Nanobody substitutions against a Sphingomonas PqqD family protein

The site on this PqqD family protein from Sphingomonas poses a mixed chemical problem. Its strands offer backbone groups and nonpolar side chains, while the surrounding loops and helices carry aspartates and glutamates. A binder has to cover the greasy surface while leaving polar groups with partners or access to water.

Target sequence: MSATYRRTAATMSTDVGDDVVALQADRGFAYGMEEVTATVWRLLEEPRGIDDLVARLTSEYEVDDAQCRAEVVALLEQMTSEGLVEEVR

Starting binder, a nanobody (VHH) of 117 residues: QLQLVESGGGLVQAGGSLRLSCTASGSIYRMGWFRQGPGKEREFVASIRWSSGTAYYVDSVKGRFTISRDNAKNTLYLQMNSLKSEDTAVYYCAALPKRSRLSPLHWGKGTRVTVSS

Backbone model:
């Protein structure tokens, strides 16, 4: 049971090889996303909860569930503060 | 603070060529070019990983634009051939000074390219 997140409407992105570049139009900032961040971003093409993100990431990376969950929470908080993603009620 | 200085913009006839340059004041992990046309949002054009030289392009410029770098001069280039009117834009140099999972891009001031028919 966890909050659901989605990409904000003001954010556009494109793939650059394995990575992502995102432009947040409201703030006028652009961001590079690599590794876990790029994977999370791509998964958020559809709204997803933290439990789902953790499950998908632990299937792809060699990390334990608790460490992965802590990192996903921190990453989502950072992306939210930058206006890249938002929590769905 | 990383500084990026662009040059090479100008007025050119359709079908012509221009070469853009961007010199960086510090270490580089990735550099690239974005552009903003009249009434449009800034869009990705091309990028290069600094160490390997691996290049990536948006589809609309593939085969016409070539991105490259000179490590010794800490300088990024964009060779633009077969220019079209839709290539008219302010071109911005952008850079990431170090590897990070989520990092803001550093920007130059931009250089204007105008393609006349």
């Amino acid at each position: 049971m966890s909050a659901t997140y989605r990409r904000t409407a003001a954010t556009m992105s494109t793939d650059v090889g394995d990575d992502v570049v995102a432009l947040q139009a409201d703030r006028g900032f652009a961001y590079g996303m690599e590794e876990v961040t790029a994977t999370v971003w791509r998964l958020l093409e559809e709204p997803r909860g933290i439990d789902d993100l953790v499950a998908r990431l632990t299937s792809e990376y060699e990390v334990d569930d608790a460490q992965c969950r802590a990192e996903v929470v921190a990453l989502l908080e950072q992306m939210t503060s930058e206006g890249l993603v938002e929590e769905v009620r | 603070q990383l500084q990026l200085v662009e040059s090479g913009g100008g007025l050119v006839q359709a079908g012509g060529s221009l070469r853009l340059s961007c010199t960086a004041s510090g270490s580089i992990y990735r550099m690239g070019w974005f552009r903003q046309g009249p009434g449009k949002e800034r869009e990705f054009v091309a990028s290069i990983r600094w160490s390997s030289g691996t290049a990536y392009y948006v589809d609309s410029v593939k085969g016409r634009f070539t991105i490259s770098r000179d490590n010794a001069k800490n300088t990024l280039y964009l060779q633009m051939n077969s220019l079209k009117s839709e290539d008219t834009a302010v071109y911005y140099c952008a850079a990431l000074p170090k590897r990070s999972r989520l990092s803001p891009l550093h920007w130059g001031k931009g250089t204007r390219v105008t393609v006349s028919s």

All structures and changes in binding described here come from computation, not experiment. Residues are numbered sequentially along each chain, not by an antibody scheme. Each mutant is made from and compared with the running best, initially the starting binder.

Mutant 1. Q: Binder Ser103 shares a backbone hydrogen bond with target Gly32. What does Ser103Val do? A: It is expected to hurt and is set aside. That bond survives, but binder Arg101 loses its backbone bond to target Glu34, and binder Leu102 and Leu105 lose contact with target Thr37 and Tyr31, respectively. The branched side chain probably nudges the loop out of position.

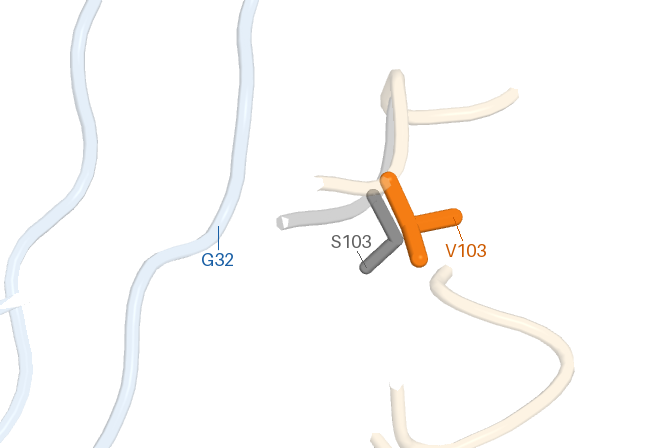
Ser103Val beside target Gly32, with the old side chain gray, the new one orange and the target blue. Dashes in these pictures mark polar contacts in a single prediction; the description keeps to bonds found in a majority of the models.

Mutant 2. Q: Binder Arg99 forms salt bridges with target Glu34 and Glu35. How does Arg99His fare? A: Predicted binding is about the same, and arginine stays. Histidine hydrogen-bonds to both glutamates, which may compensate for the missing charge pairs.

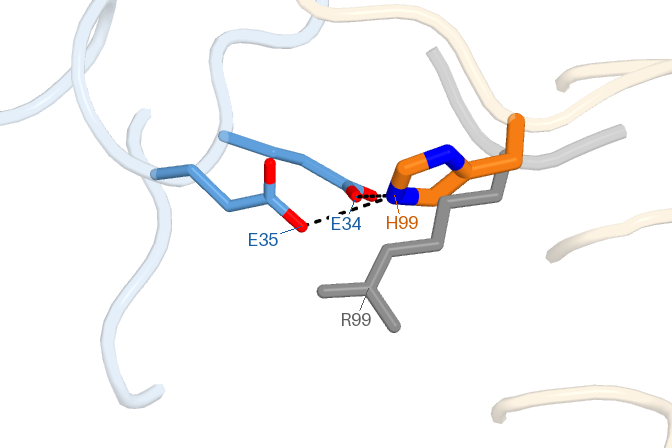
Arg99His with target Glu34 and Glu35.

Mutant 3. Q: Binder Ser100 only grazes target Glu34. What follows from Ser100Glu? A: The modelled interaction is essentially unchanged, so serine remains. The glutamate makes equally little contact, and presumably keeps its charge in water.

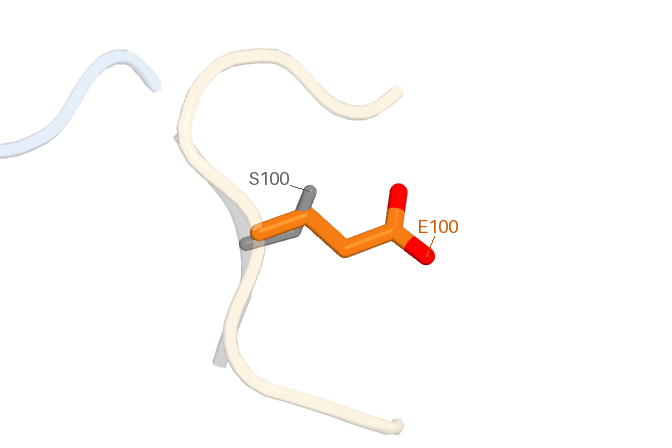
Ser100Glu, with no target residue near enough to draw.

Mutant 4. Q: Binder Arg101 hydrogen-bonds through its backbone to target Glu34 and Thr37, and forms a salt bridge with target Glu71. What is the effect of Arg101Pro? A: Predicted binding holds level, and the running best stands. The salt bridge goes but both hydrogen bonds persist, suggesting that the main chain matters more here than the side chain.

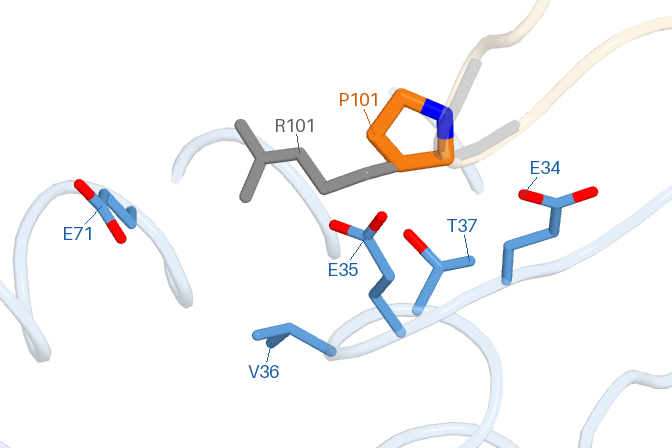
Arg101Pro with target Glu34, Glu35, Val36, Thr37 and Glu71.

Mutant 5. Q: Binder Leu102 nestles among target Tyr31, Met33, Thr37, Gln78 and Leu84. What happens with Leu102Tyr? A: The modelled interaction gets much weaker, and leucine stays. The binder can no longer be placed reliably on the target. A long, rigid ring with a polar tip probably fits poorly in this largely nonpolar pocket.

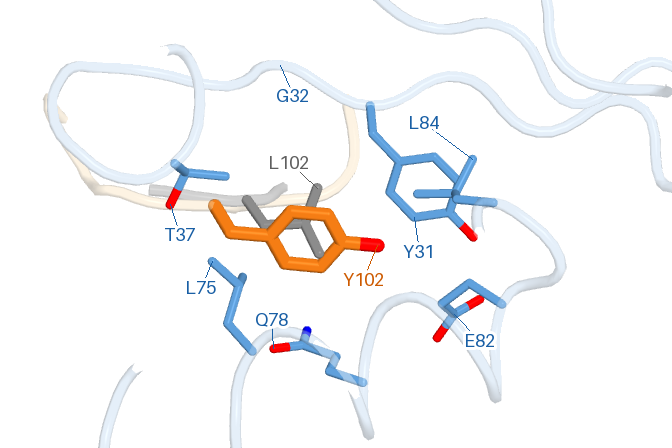
Leu102Tyr among target residues including Tyr31, Thr37, Gln78 and Leu84.

Mutant 6. Q: Binder Arg49 pairs its charge with target Asp19. How does Arg49Trp compare? A: It is expected to make little difference and is not adopted. Tryptophan merely brushes Asp19, and the contacts do not explain why losing the salt bridge is tolerated.

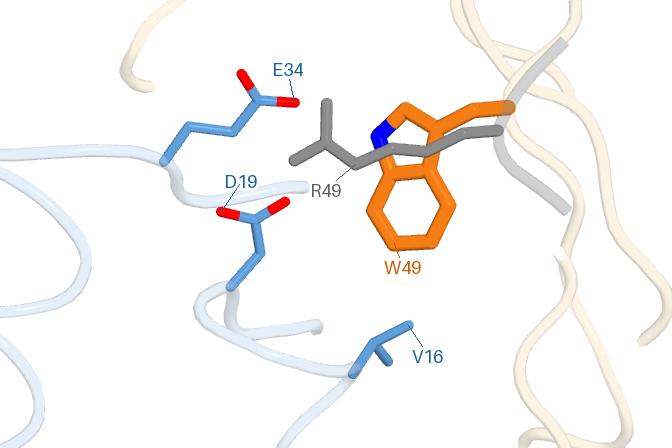
Arg49Trp with target Val16, Asp19 and Glu34.

Mutant 7. Q: Binder Tyr29 rests against target Glu34 and hydrogen-bonds to it. What does Tyr29Trp do? A: It is expected to help, and this mutant becomes the running best. Tryptophan keeps a hydrogen bond to Glu34, while binder Arg30 and Arg99 lose salt bridges to target Asp19 and Glu34, respectively. These contact changes do not account for the gain.

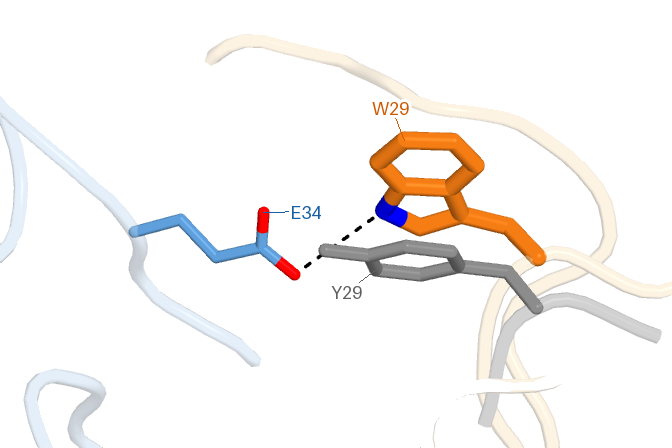
Tyr29Trp beside target Glu34.

Mutant 8. Q: Binder Pro104 lies against target Tyr31. What follows from Pro104Lys? A: The modelled interaction gets stronger, and Lys104 is carried forward with Trp29. Lysine touches both target Phe29 and Tyr31. Binder Arg30 regains its salt bridge to target Asp19 and binder Arg101 gains one to target Glu35, though binder Leu102 loses a contact with target Met79. Lysine's long hydrocarbon stem plausibly suits the aromatic rings, and its charge the acidic surroundings.

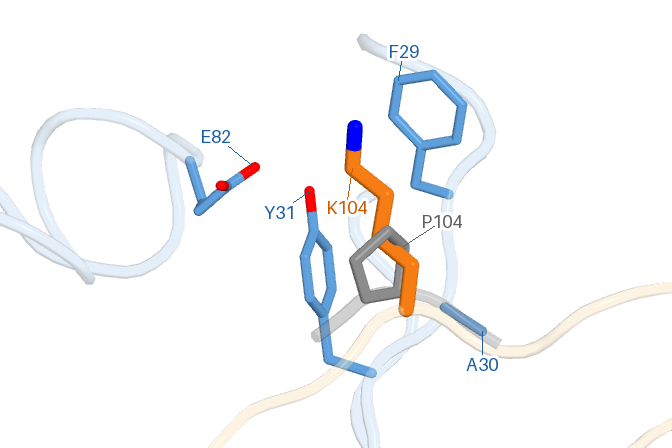
Pro104Lys with target Phe29, Ala30, Tyr31 and Glu82.

Mutant 9. Q: Binder Lys104 now spans target Phe29 and Tyr31. How does Lys104Val fare? A: It is expected to hurt, so lysine remains. Valine reaches only Tyr31, and binder Arg101 loses its salt bridge to target Glu35. Shorter reach, loss of charge or both may be responsible.

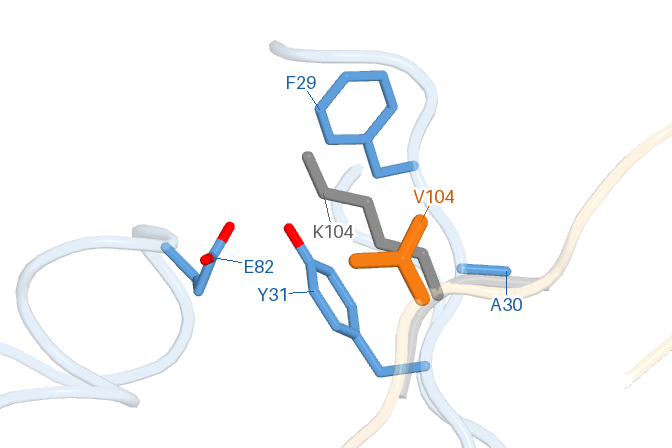
Lys104Val with target Phe29, Ala30, Tyr31 and Glu82.

Mutant 10. Q: In the running best, binder Arg30 forms salt bridges with target Asp19 and Glu34. What happens with Arg30Phe? A: The modelled interaction gets far weaker, and the substitution is dropped. Phenylalanine leans on target Val16 instead. Binder Trp29 loses its hydrogen bond to target Glu34, and binder Arg101 its hold on target Glu35. A nonpolar contact seems a poor exchange for a charge placed between acids.

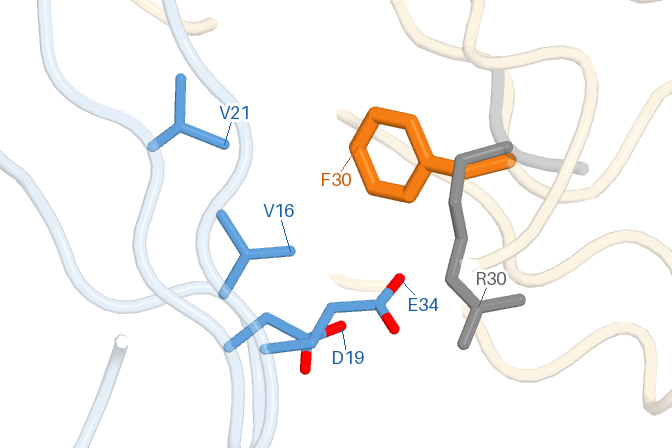
Arg30Phe with target Val16, Asp19, Val21 and Glu34.

Mutant 11. Q: Binder Arg99 currently pairs with target Glu35. What is the effect of Arg99Tyr? A: It is expected to hurt badly and is not kept. Tyrosine settles against target Glu34, while binder Arg101 loses its backbone bond to that residue and binder Arg30 its salt bridge to target Asp19. Unlike histidine in the starting binder, this larger ring makes no hydrogen bonds to the glutamates, and it may displace the loop.

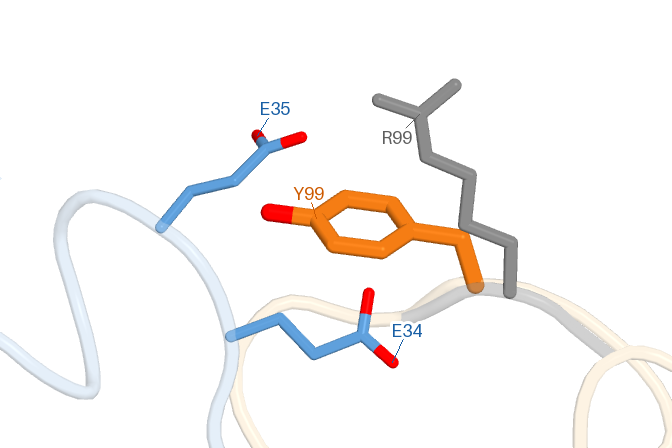
Arg99Tyr with target Glu34 and Glu35.

Mutant 12. Q: Binder Ser103 still pairs backbone to backbone with target Gly32. What does Ser103Leu do? A: The modelled interaction weakens sharply, so serine stays. Leucine preserves that pairing, but target Glu34 loses its bonds to binder Trp29, Arg30 and the Arg101 backbone, engaging binder Arg99 instead. Extra bulk so close to the target strand probably shifts the neighboring residues.

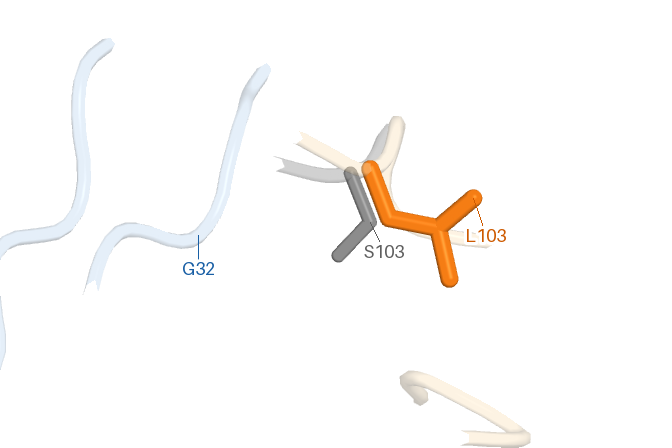
Ser103Leu beside target Gly32.

Mutant 13. Q: With binder Ser103 bonded to target Gly32, how does Ser103Val fare now that the binder carries Tyr29Trp + Pro104Lys? A: It is expected to hurt greatly and is again set aside. As with leucine, the Gly32 bond holds while target Glu34 trades its bonds with binder Trp29, Arg30 and Arg101 for binder Arg99. Every substitution tried at 103 breaks the same Arg101 backbone bond, which points to a shortage of room.

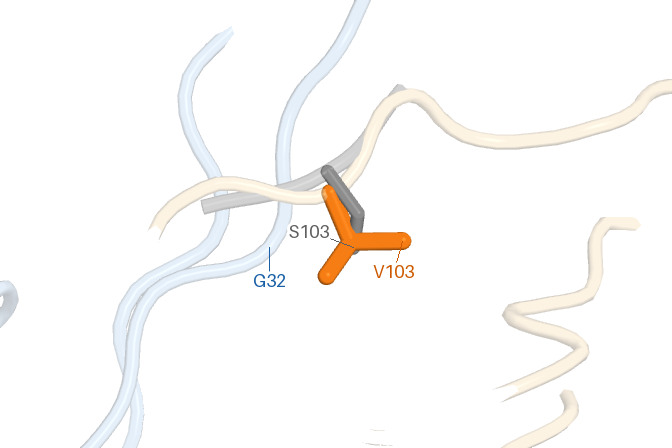
Ser103Val beside target Gly32.

Mutant 14. Q: Binder Leu102 occupies the pocket lined by target Tyr31, Met33, Thr37, Gln78 and Leu84. What follows from Leu102Arg? A: The modelled interaction becomes far weaker, and leucine is retained. No dependable bound arrangement emerges. Like tyrosine, arginine is larger and more polar than leucine, and burying its charge is probably costly even on an acidic target.

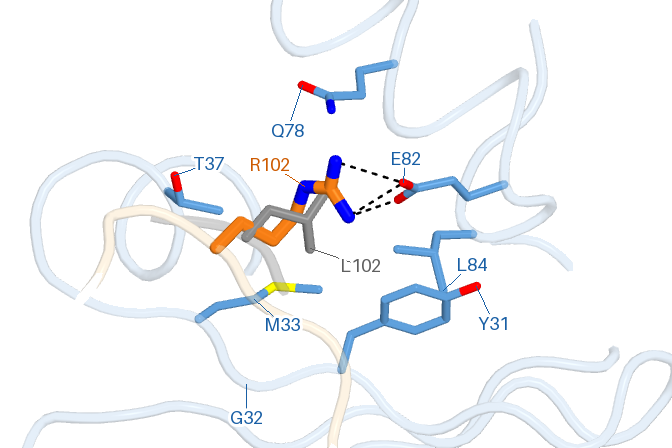
Leu102Arg among target residues including Tyr31, Met33, Thr37, Gln78 and Leu84.

Mutant 15. Q: Binder Arg49 has a salt bridge to target Asp19. How does Arg49Asn compare? A: It is expected to hurt a great deal, leaving the running best as it is. Asparagine finds no lasting target contact, probably because it is too short. Binder Trp29 also loses its hydrogen bond to target Glu34, and binder Arg101 its contacts with target Glu35.

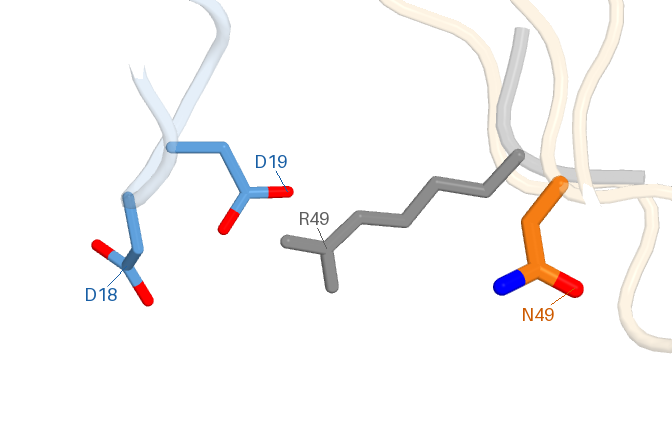
Arg49Asn with target Asp18 and Asp19.

Mutant 16. Q: Binder Thr54 makes no consistent contact with the target. What happens with Thr54Ile? A: Predicted binding hardly moves, and threonine stays. Isoleucine also remains clear of the target, which likely explains the indifference. The salt bridge from binder Arg101 to target Glu35 disappears without evident cost.

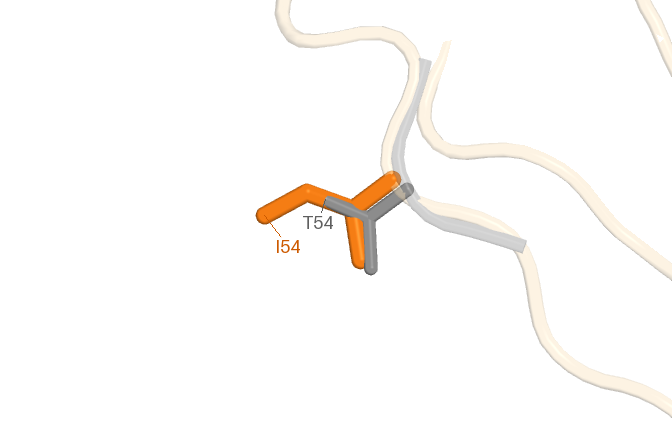
Thr54Ile, with no target residue close enough to show.

Mutant 17. Q: Binder Lys104 lies along target Phe29 and Tyr31. What is the effect of Lys104Asn? A: The modelled interaction gets much weaker, so lysine is kept. Asparagine touches only Tyr31, and binder Arg101 loses its salt bridge to target Glu35. These changes match those with valine, so the larger penalty may reflect a polar amide sitting less comfortably against the ring.

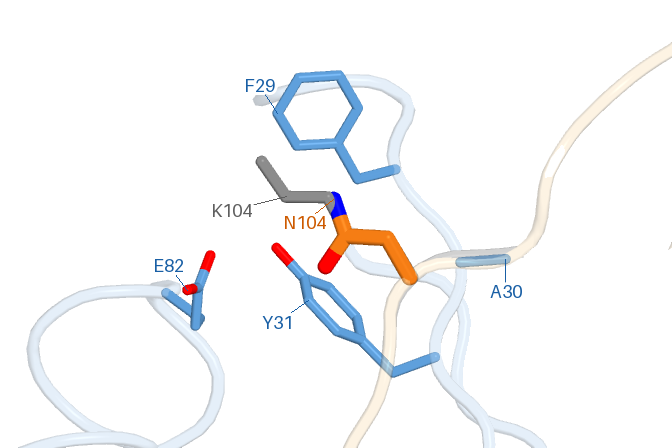
Lys104Asn with target Phe29, Ala30, Tyr31 and Glu82.

Mutant 18. Q: Binder Arg49 pairs with target Asp19. What does Arg49Tyr do? A: It is expected to hurt severely and is not adopted. Tyrosine hydrogen-bonds to Asp19, and binder Arg101 loses its contacts with target Glu35. A neutral partner may be insufficient here, yet uncharged tryptophan is tolerated in the starting binder. The value of this charge may therefore depend on the replacement or on the rest of the design.

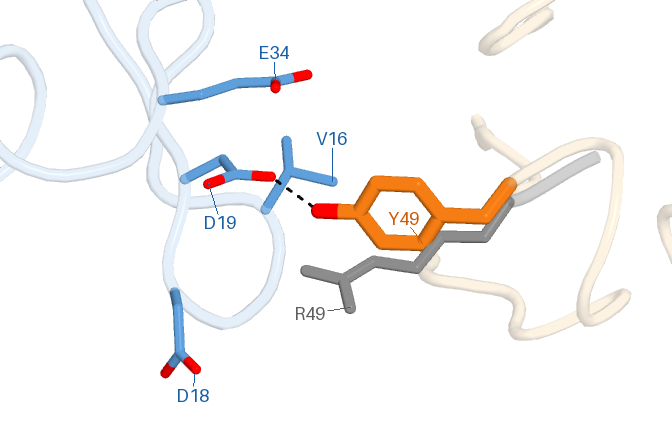
Arg49Tyr with target Val16, Asp18, Asp19 and Glu34.

The best design overall carries Tyr29Trp + Pro104Lys, and its modelled interaction is far stronger than that of the starting binder, with a confidently predicted interface.

Final sequence: QLQLVESGGGLVQAGGSLRLSCTASGSIWRMGWFRQGPGKEREFVASIRWSSGTAYYVDSVKGRFTISRDNAKNTLYLQMNSLKSEDTAVYYCAALPKRSRLSKLHWGKGTRVTVSS

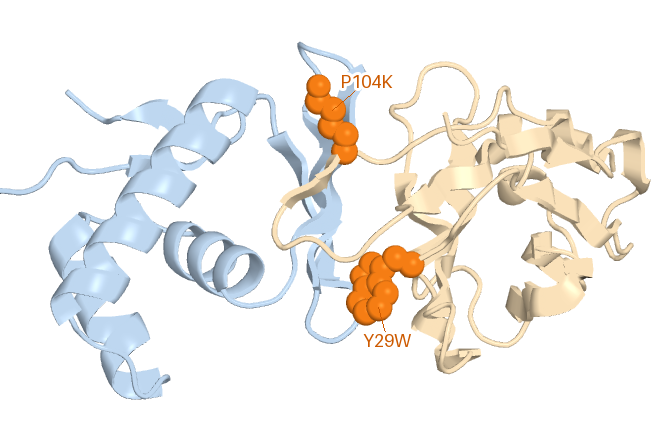
The final complex, with the target pale blue, the binder pale orange and the side chains from Tyr29Trp + Pro104Lys as orange spheres.

The predictions favor a binder whose residues 101 to 105 run closely along the target strand, with backbone hydrogen bonds from binder 101, 103 and 105 to target Glu34, Gly32 and Ala30. Within that stretch they prefer a medium aliphatic leucine in the pocket at 102, a small serine at 103, and a long, positive lysine at 104 that reaches target Phe29 and Tyr31. Binder Phe34, Phe44, Tyr56 and Trp107 supply further packing, though no mutant tests them.

Facing the target's acids, the predictions favor tryptophan over tyrosine at binder 29, and arginines at 30, 49 and 99 to meet target Asp19, Glu34 and Glu35. The starting binder tolerates histidine at 99, tryptophan at 49 and proline at 101, so not every salt bridge appears essential, and the substitutions tried at binder 54 and 100 make little difference. The choices to avoid in the binder, on these predictions, are large polar side chains at 102, added bulk at 103, short neutral residues at 104, phenylalanine at 30, asparagine or tyrosine at 49, and tyrosine at 99.